Student: The target is a DUF1488 domain-containing protein from Methylobacterium, and the site mixes acidic side chains with arginines and small nonpolar patches. How can an antibody Fv repay the cost of pulling those charges out of water?

The target sequence: MPLERYLDGGAHILPADDSLIRFAMTNGQRVIAVEVPVPVLRQQFGGGADLAPLELFARNQAVIEAAASQAYDRTETPNDLLDLGAEDFDTRPASAKL

The starting Fv: VH: EVQLQQSGAELVKPGASVKLSCTASGFSLYRYRIHWVKQRPEKGLEWIGRIYPRSGSVKYDPKFQDKATITADTSSNTAYLQLSSLTSEDTAVYYCAGYNFLAIDYWGQGTTLTVSS VL: DIQMTQSPASLSASVGETVTITCRASGNVKYSVAWYQQKQGKSPQLLVYNVDKLRDGVPSRFSGSGSGTQYSLKINSLQPEDFGSYYCQHREFGIWTFGGGTKLEIK

Co-folded model of the target and the binder:
Amino acid sequence: MPLERYLDGGAHILPADDSLIRFAMTNGQRVIAVEVPVPVLRQQFGGGADLAPLELFARNQAVIEAAASQAYDRTETPNDLLDLGAEDFDTRPASAKL
Amino acid sequence: EVQLQQSGAELVKPGASVKLSCTASGFSLYRYRIHWVKQRPEKGLEWIGRIYPRSGSVKYDPKFQDKATITADTSSNTAYLQLSSLTSEDTAVYYCAGYNFLAIDYWGQGTTLTVSS
Amino acid sequence: DIQMTQSPASLSASVGETVTITCRASGNVKYSVAWYQQKQGKSPQLLVYNVDKLRDGVPSRFSGSGSGTQYSLKINSLQPEDFGSYYCQHREFGIWTFGGGTKLEIK
């Protein structure tokens, strides 16, 4: 049951932990919070240290959302929270390509 | 430094249950996936399952679904593996490993479990 | 549901030789392939992650490679401290799958 973008995504850096980005997705019945560490996005998609984390997210949003949907199909999400790591992406990491 | 310290060796009887522990120092378990791995000398490494304490997400290998229960207590920075209805097949070394989402992991020293009548 | 078939199960080699251990995945895997070394009586230690990236502190004589369903760990100029067991691993969606292992004996 695939996840789809919820509203405008609502991506933000967590106030208590600036290494995490949180955004929302839905399967039509439930809203799932998705979290991904900023370092995972930098490893996966590149961008220099000067690229703001939310801009890195925005440039790659469709790929990140696809990874979240695939992870959602493979794991349980208690408390409606889904975590993403480097292993959850189908694309070759930018560090490995470069 | 980053360390995972596991509980000491256990000698238990068949049919009993045991709860093994894995305590982190130098980092918070809250933000790591904590994996459990079984090793019998002749079977290599077998993944049991993992927990992500922040979300409460738990996943098991199907072979361990009815054998193992993985929990975590963030206040004590400790993950647990409970094994039920013990048999001689459960005699093994059990490892915990912390995965930081970037492909790097840290392993505990292992706990030897012996199930003997 | 991905299985990792590792070969050989055991391997003897002399110091200074180059050895290669292989792992075949039951389906296409992409980047979350790792290799571990385990010395007798000790926990496994990560050597290689993301197919071909060495963990910090791992000697450059170790290298990983592969794509699709075929993956390899190569050890150039084998040293006495390289004796032990080696495991490939696939990681996907928080699931770990280990290969059957290779016992490397130095002769």

Tutor: We can follow that through each trial, comparing it with the template, the best design so far. Every structure and outcome here comes from computed predictions of the interface, and none from measured affinity. H: and L: mark the antibody's heavy and light chains, each numbered sequentially, and target residues have no prefix.

Student: What happens with lysine in place of H:Arg33?

Tutor: It is predicted to bind much worse. In CDR-H1, arginine forms salt bridges with Asp83, Glu87 and Asp88 and a hydrogen bond to the Asp83 backbone. The variant has no reliable placement. Lysine keeps the charge, but probably cannot reach as many partners as the broad guanidinium group.

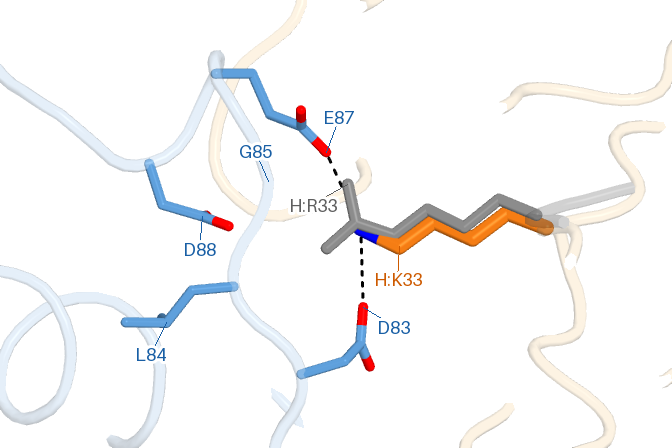
Lysine in place of H:Arg33 near Asp83, Glu87 and Asp88, with the old side chain gray, the new one orange and target residues blue. The close-ups each come from a single predicted structure, whose polar contacts are dashed; some don't hold up in repeat predictions, and the text doesn't count them.

Student: And proline in place of H:Arg54, asparagine in place of H:Ser57 and aspartate in place of H:Leu102?

Tutor: Together they are expected to hurt greatly, leaving the binding arrangement uncertain. H:Arg54 pairs with Glu35, H:Ser57 bonds to the Glu76 backbone, and H:Leu102 rests on Pro39, Val40 and Gln43. Removing a salt bridge and putting charge against a nonpolar patch could both be costly.

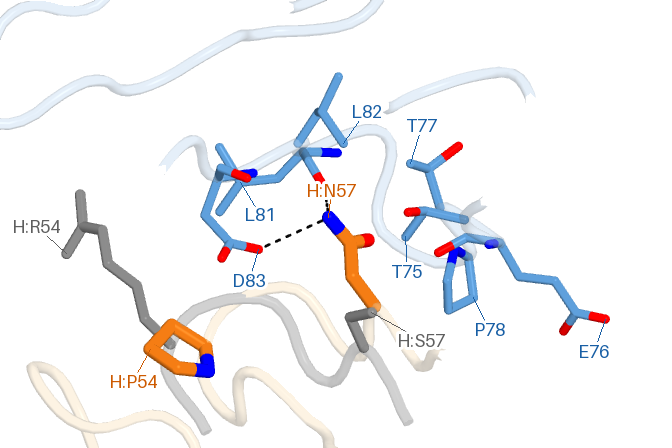
Asparagine in place of H:Ser57 and proline in place of H:Arg54, with Glu76, Pro78 and Asp83.

Student: What about arginine in place of H:Tyr52, valine in place of L:Lys53 and glutamine in place of L:Phe93?

Tutor: This design is predicted to bind better and becomes the template. Tyrosine simply lies against Asp83, whereas arginine also bonds to its backbone and pairs with Glu87 and Asp88. Valine keeps contact with Ala96 but loses a bond to the Ser95 backbone. Glutamine trades phenylalanine's broad packing for a hydrogen bond and contact with Arg74. The new salt bridges plausibly help, though no change is isolated.

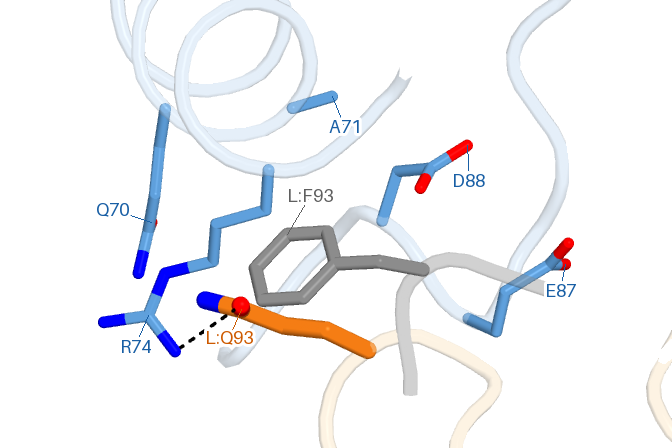
Glutamine in place of L:Phe93, with Gln70, Ala71, Arg74 and Asp88.

Student: How does arginine in place of L:Tyr31 fare?

Tutor: It is predicted to destabilize the complex severely. The CDR-L1 tyrosine lies against Thr91 and Arg92, while arginine finds no lasting partner. Repulsion from Arg92 may add to the lost packing.

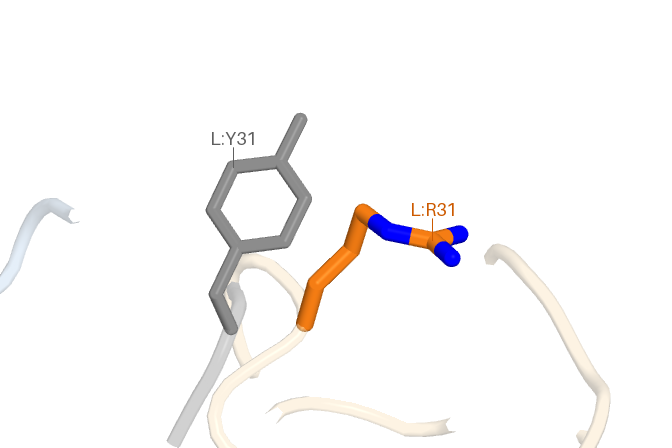
Arginine in place of L:Tyr31, with the old binder laid onto the new pose.

Student: Suppose we have tyrosine in place of H:Arg33, tyrosine in place of H:Phe101 and tryptophan in place of L:Gly94?

Tutor: That is predicted to bind far more weakly, and no dependable complex emerges. The H:Arg33 salt bridges cannot survive. Extra bulk might also crowd H:Phe101's seat on Pro37, Pro39 and Val40, or the space between L:Gly94 and Glu87.

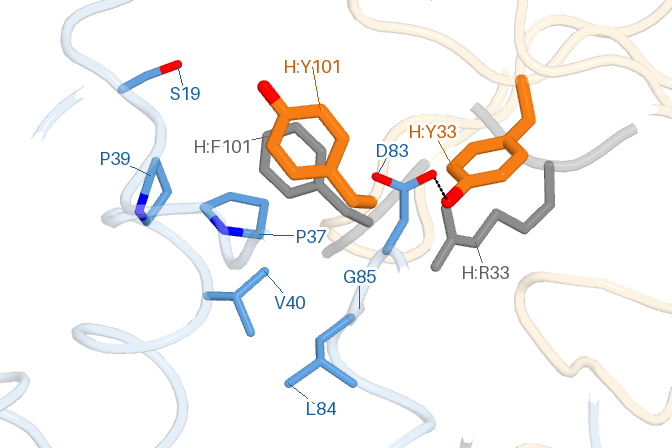
Tyrosine in place of both H:Phe101 and H:Arg33, with Pro37, Pro39, Val40 and Asp83.

Student: And leucine in place of H:Arg31, glycine in place of H:Arg52 and proline in place of H:Ser55?

Tutor: The set is predicted to be strongly deleterious. In the template, H:Arg31 engages Asp17 and Ser19, H:Arg52 pairs with Glu87 and Asp88, and H:Ser55 bonds to Asp83. The variant's position is unresolved, but none of its new side chains can supply those polar bonds.

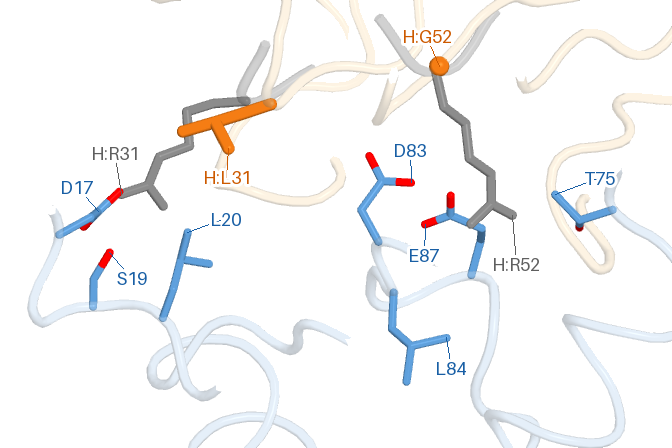
Leucine in place of H:Arg31 and glycine in place of H:Arg52, laid onto the earlier pose beside Asp17, Asp83 and Glu87.

Student: What does glutamine in place of L:Gly94 do?

Tutor: It is predicted to bind worse. Glycine only grazes Glu87, while glutamine packs there and bonds to Thr75 and Asp88. Those gains do not explain the outcome. Elsewhere H:Leu102 loses Pro39 and L:Lys30 loses Asp90, so accommodating glutamine may shift the wider fit.

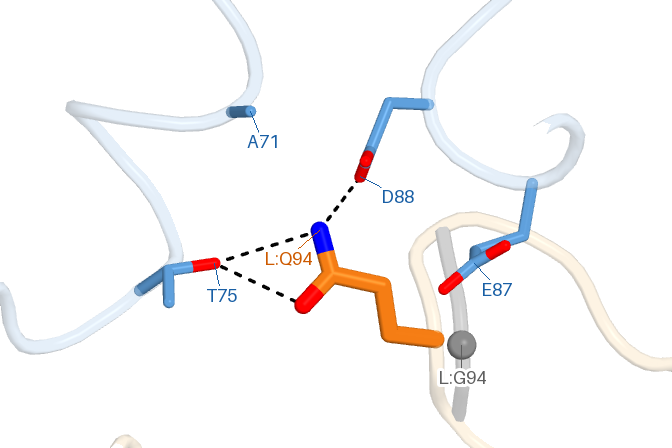
Glutamine in place of L:Gly94, with Thr75, Glu87 and Asp88.

Student: And leucine in place of L:Tyr31?

Tutor: It is expected to hurt. Leucine merely brushes Arg92, giving up the ring's packing there and on Thr91, and L:Gln93 stops packing against Arg74. Nonpolar character alone seems insufficient here.

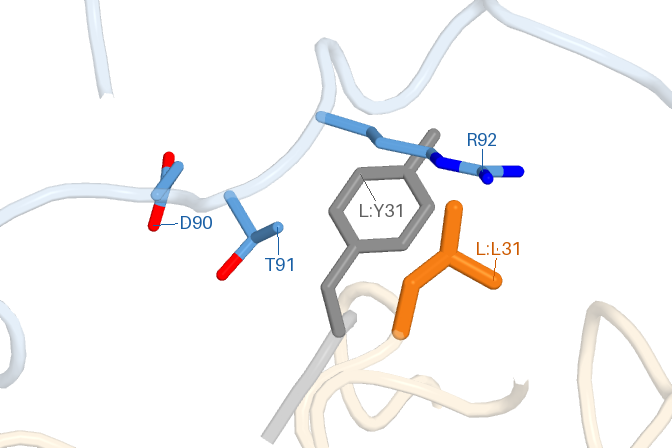
Leucine in place of L:Tyr31, with Asp90, Thr91 and Arg92.

Student: What of methionine in place of H:Arg33, glycine in place of H:Phe101 and isoleucine in place of L:Asn50?

Tutor: This variant is predicted to bind much worse. Methionine touches Glu87 without balancing its charge, and glycine abandons Pro37, Pro39 and Val40. Isoleucine gains Arg92 and Ala96, where asparagine only skims Pro93, and H:Leu102 moves to Ala96 and Leu98. The new packing apparently cannot cover the losses.

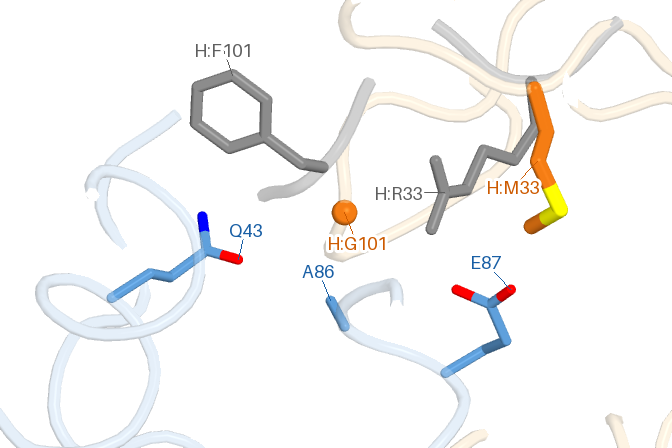
Glycine in place of H:Phe101 and methionine in place of H:Arg33 near Gln43, Ala86 and Glu87, with the old binder laid onto the new pose.

Student: How about valine in place of H:Tyr99, isoleucine in place of H:Phe101 and valine in place of H:Leu102?

Tutor: These CDR-H3 changes are predicted to destabilize the complex. H:Val99 loses tyrosine's contact with Glu87. Isoleucine keeps Pro37 and Val40 but loses Pro39 and the backbone bond to Ala86, and H:Val102 leaves Pro39, Val40 and Gln43 for Leu98. Smaller, beta-branched side chains may fit this surface poorly.

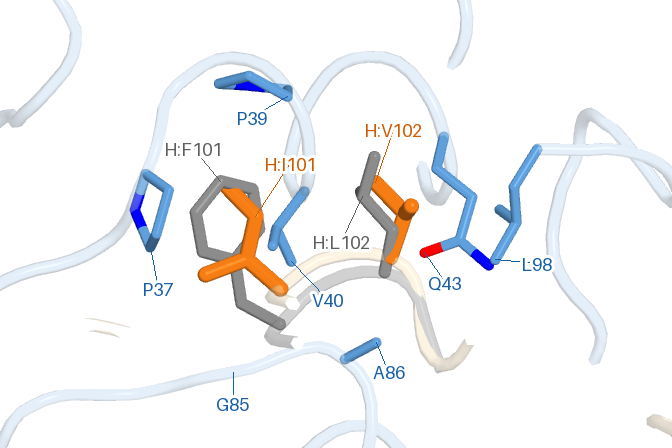
Isoleucine in place of H:Phe101 and valine in place of H:Leu102, with Pro37, Pro39, Val40 and Leu98.

Student: What happens with glycine in place of H:Ser57?

Tutor: It is predicted to be neutral, so the template keeps serine. The bond to the Glu76 backbone disappears, as does the H:Arg52 bridge to Glu87, while H:Arg33 gains packing on Asp83. The serine's bond appears dispensable.

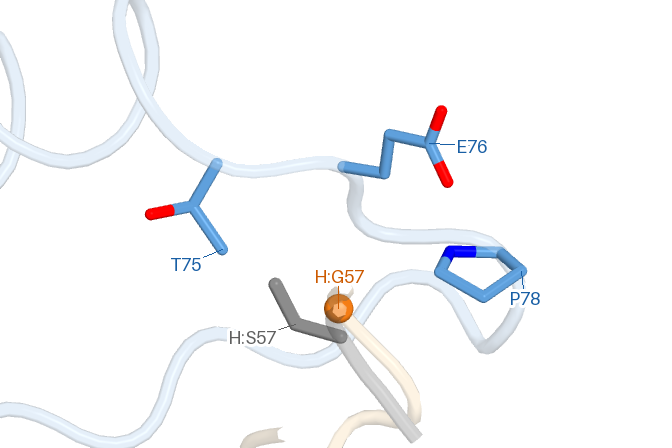
Glycine in place of H:Ser57, with Thr75, Glu76 and Pro78.

Student: And histidine in place of H:Phe101, asparagine in place of L:Tyr31 and glycine in place of L:Gln93?

Tutor: The combination is predicted to bind more tightly, and all three enter the template. Histidine keeps a ring against Pro37, Pro39 and Val40, though without the Ala86 backbone bond. Asparagine retains Thr91 but not Arg92, and glycine gives up the bond to Arg74. Meanwhile L:Ser32 and L:Asn50 gain contacts with Thr91. The light chain may settle more comfortably there, but no single change can take the credit.

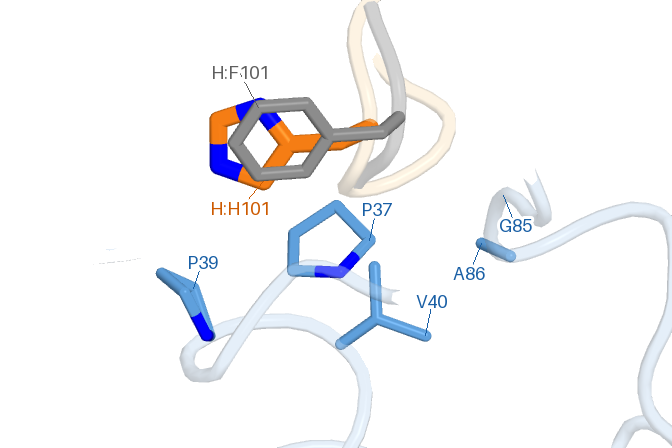
Histidine in place of H:Phe101, with Pro37, Pro39 and Val40.

Student: What about tyrosine in place of H:Arg31, valine in place of H:Ser57 and threonine in place of L:Ser32?

Tutor: They are expected to hurt badly, with no trustworthy geometry to inspect. H:Arg31 contacts Asp17, Ser19 and Leu20, while the serines bond to the Glu76 backbone and Thr91, respectively. Losing the Asp17 salt bridge is one plausible cause, and crowding by the branched replacements is another.

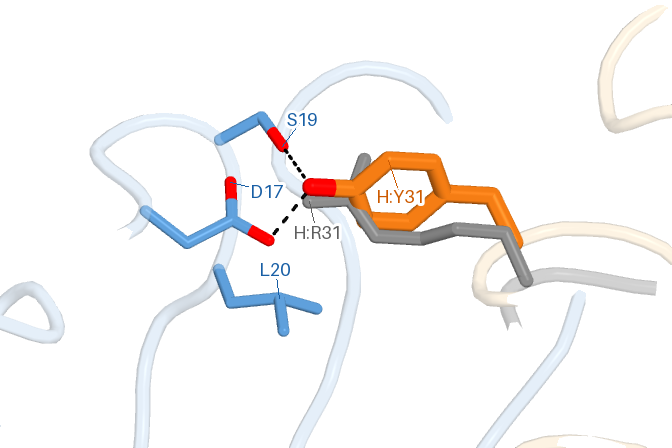
Tyrosine in place of H:Arg31, with Asp17, Ser19 and Leu20.

Student: And arginine in place of H:Ser55?

Tutor: It is predicted to bind far more weakly. Serine fits against Leu81 and bonds to Asp83, whereas the variant cannot be placed with confidence. Arginine is probably too large for this spot, despite the nearby acid.

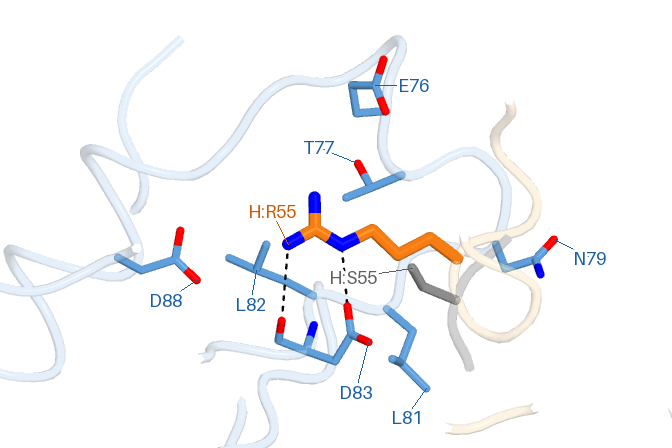
Arginine in place of H:Ser55, with Asn79, Leu81 and Asp83.

Student: What does lysine in place of H:Arg33 do on the present template?

Tutor: Again it is predicted to be strongly deleterious. Lysine keeps Glu87 but loses the bridges to Asp83 and Asp88 and the Asp83 backbone bond. H:Arg52 picks up a bridge to Asp83, evidently too little compensation. This suggests that arginine's shape matters along with its charge.

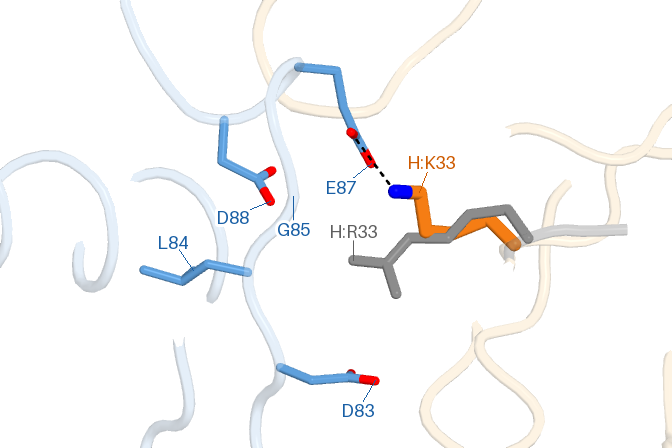
Lysine in place of H:Arg33, with Asp83, Glu87 and Asp88.

Student: How does tyrosine in place of H:Val58 fare?

Tutor: It is predicted to be beneficial and joins the template. Valine hardly reaches Glu76, while tyrosine lies against Glu76 and Pro78 and makes a backbone-to-backbone bond with Glu76. Backbone bonds also appear from H:Ser55 to Asn79 and from L:Gly93 to Glu87. These gains seem to outweigh losses that include the H:Arg33 bridge to Asp88.

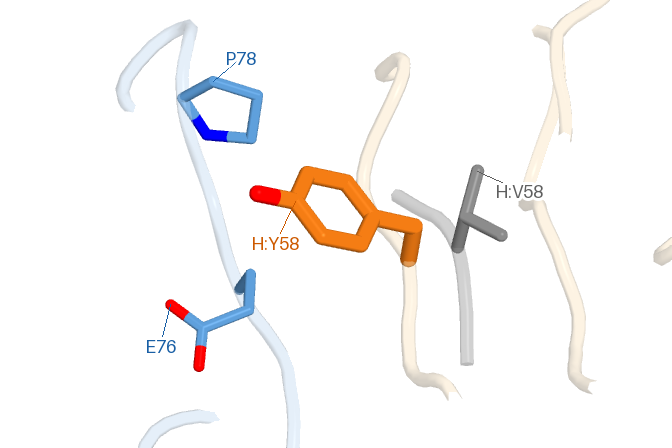
Tyrosine in place of H:Val58, with Glu76 and Pro78.

Student: And valine in place of H:Arg52, isoleucine in place of H:Gly56 and threonine in place of L:Lys30?

Tutor: They are predicted to destabilize the complex greatly. Valine touches Asp83 but loses its backbone bond and the bridges to Glu87 and Asp88. Isoleucine, like glycine, makes only glancing contact, and threonine reduces a salt bridge with Asp90 to packing. Lost charge pairing is the likely cost.

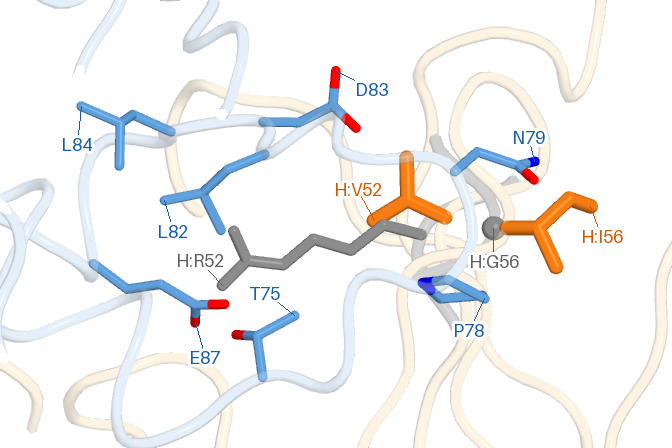
Valine in place of H:Arg52 and isoleucine in place of H:Gly56, with Pro78, Asn79, Asp83 and Glu87.

Student: What about glycine in place of H:Ser57, now beside H:Tyr58?

Tutor: It is predicted to bind about as well, and serine stays. Packing against Thr77 is lost, while H:Arg50 gains a bond to the Arg74 backbone, perhaps an even trade.

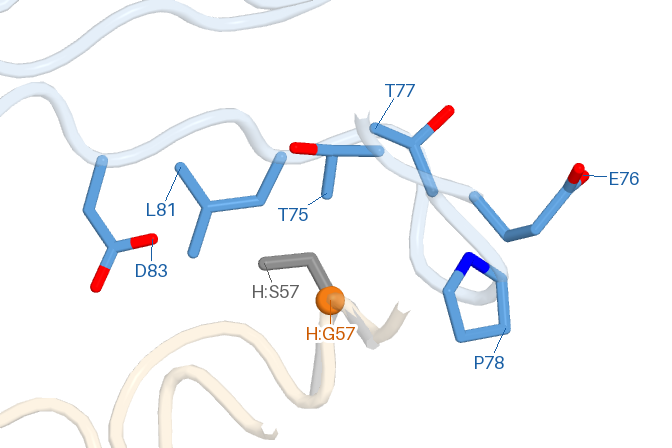
Glycine in place of H:Ser57, with Glu76, Thr77 and Pro78.

Student: Which design is best overall?

Tutor: The template carrying H:Arg52, H:Tyr58, H:His101, L:Asn31, L:Val53 and L:Gly93, which is predicted to bind far better than the start.

Its sequence: VH: EVQLQQSGAELVKPGASVKLSCTASGFSLYRYRIHWVKQRPEKGLEWIGRIRPRSGSYKYDPKFQDKATITADTSSNTAYLQLSSLTSEDTAVYYCAGYNHLAIDYWGQGTTLTVSS VL: DIQMTQSPASLSASVGETVTITCRASGNVKNSVAWYQQKQGKSPQLLVYNVDVLRDGVPSRFSGSGSGTQYSLKINSLQPEDFGSYYCQHREGGIWTFGGGTKLEIK

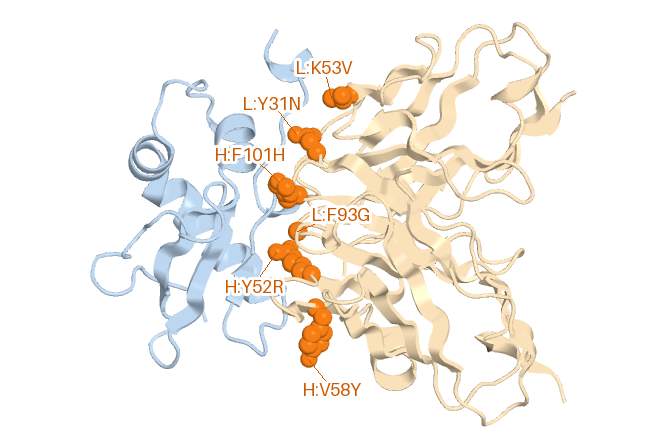
The whole final complex, with the target pale blue, the binder pale orange and side chains that differ from the start as orange spheres.

Student: So what does this target want from a binder?

Tutor: The predictions favor H:Arg33 and H:Arg52 facing the acidic cluster of Asp83, Glu87 and Asp88. Around them, H:Arg31, H:Arg54 and L:Lys30 pair with Asp17, Glu35 and Asp90, although their individual value is untested. Packing is favored from H:Tyr58 on Glu76 and Pro78, and from a ring such as H:His101, alongside H:Leu102, on the patch of Pro37, Pro39 and Val40. Small residues suit H:Ser55 and L:Gly94, and H:Ser57 tolerates glycine.

They disfavor lysine in place of H:Arg33, combinations that strip away the arginines or shrink the CDR-H3 side chains, and arginine or leucine in place of L:Tyr31, where asparagine is accepted alongside other changes. Extra positive charge or hydrogen bonds are expected to help only where they suit the surrounding fit.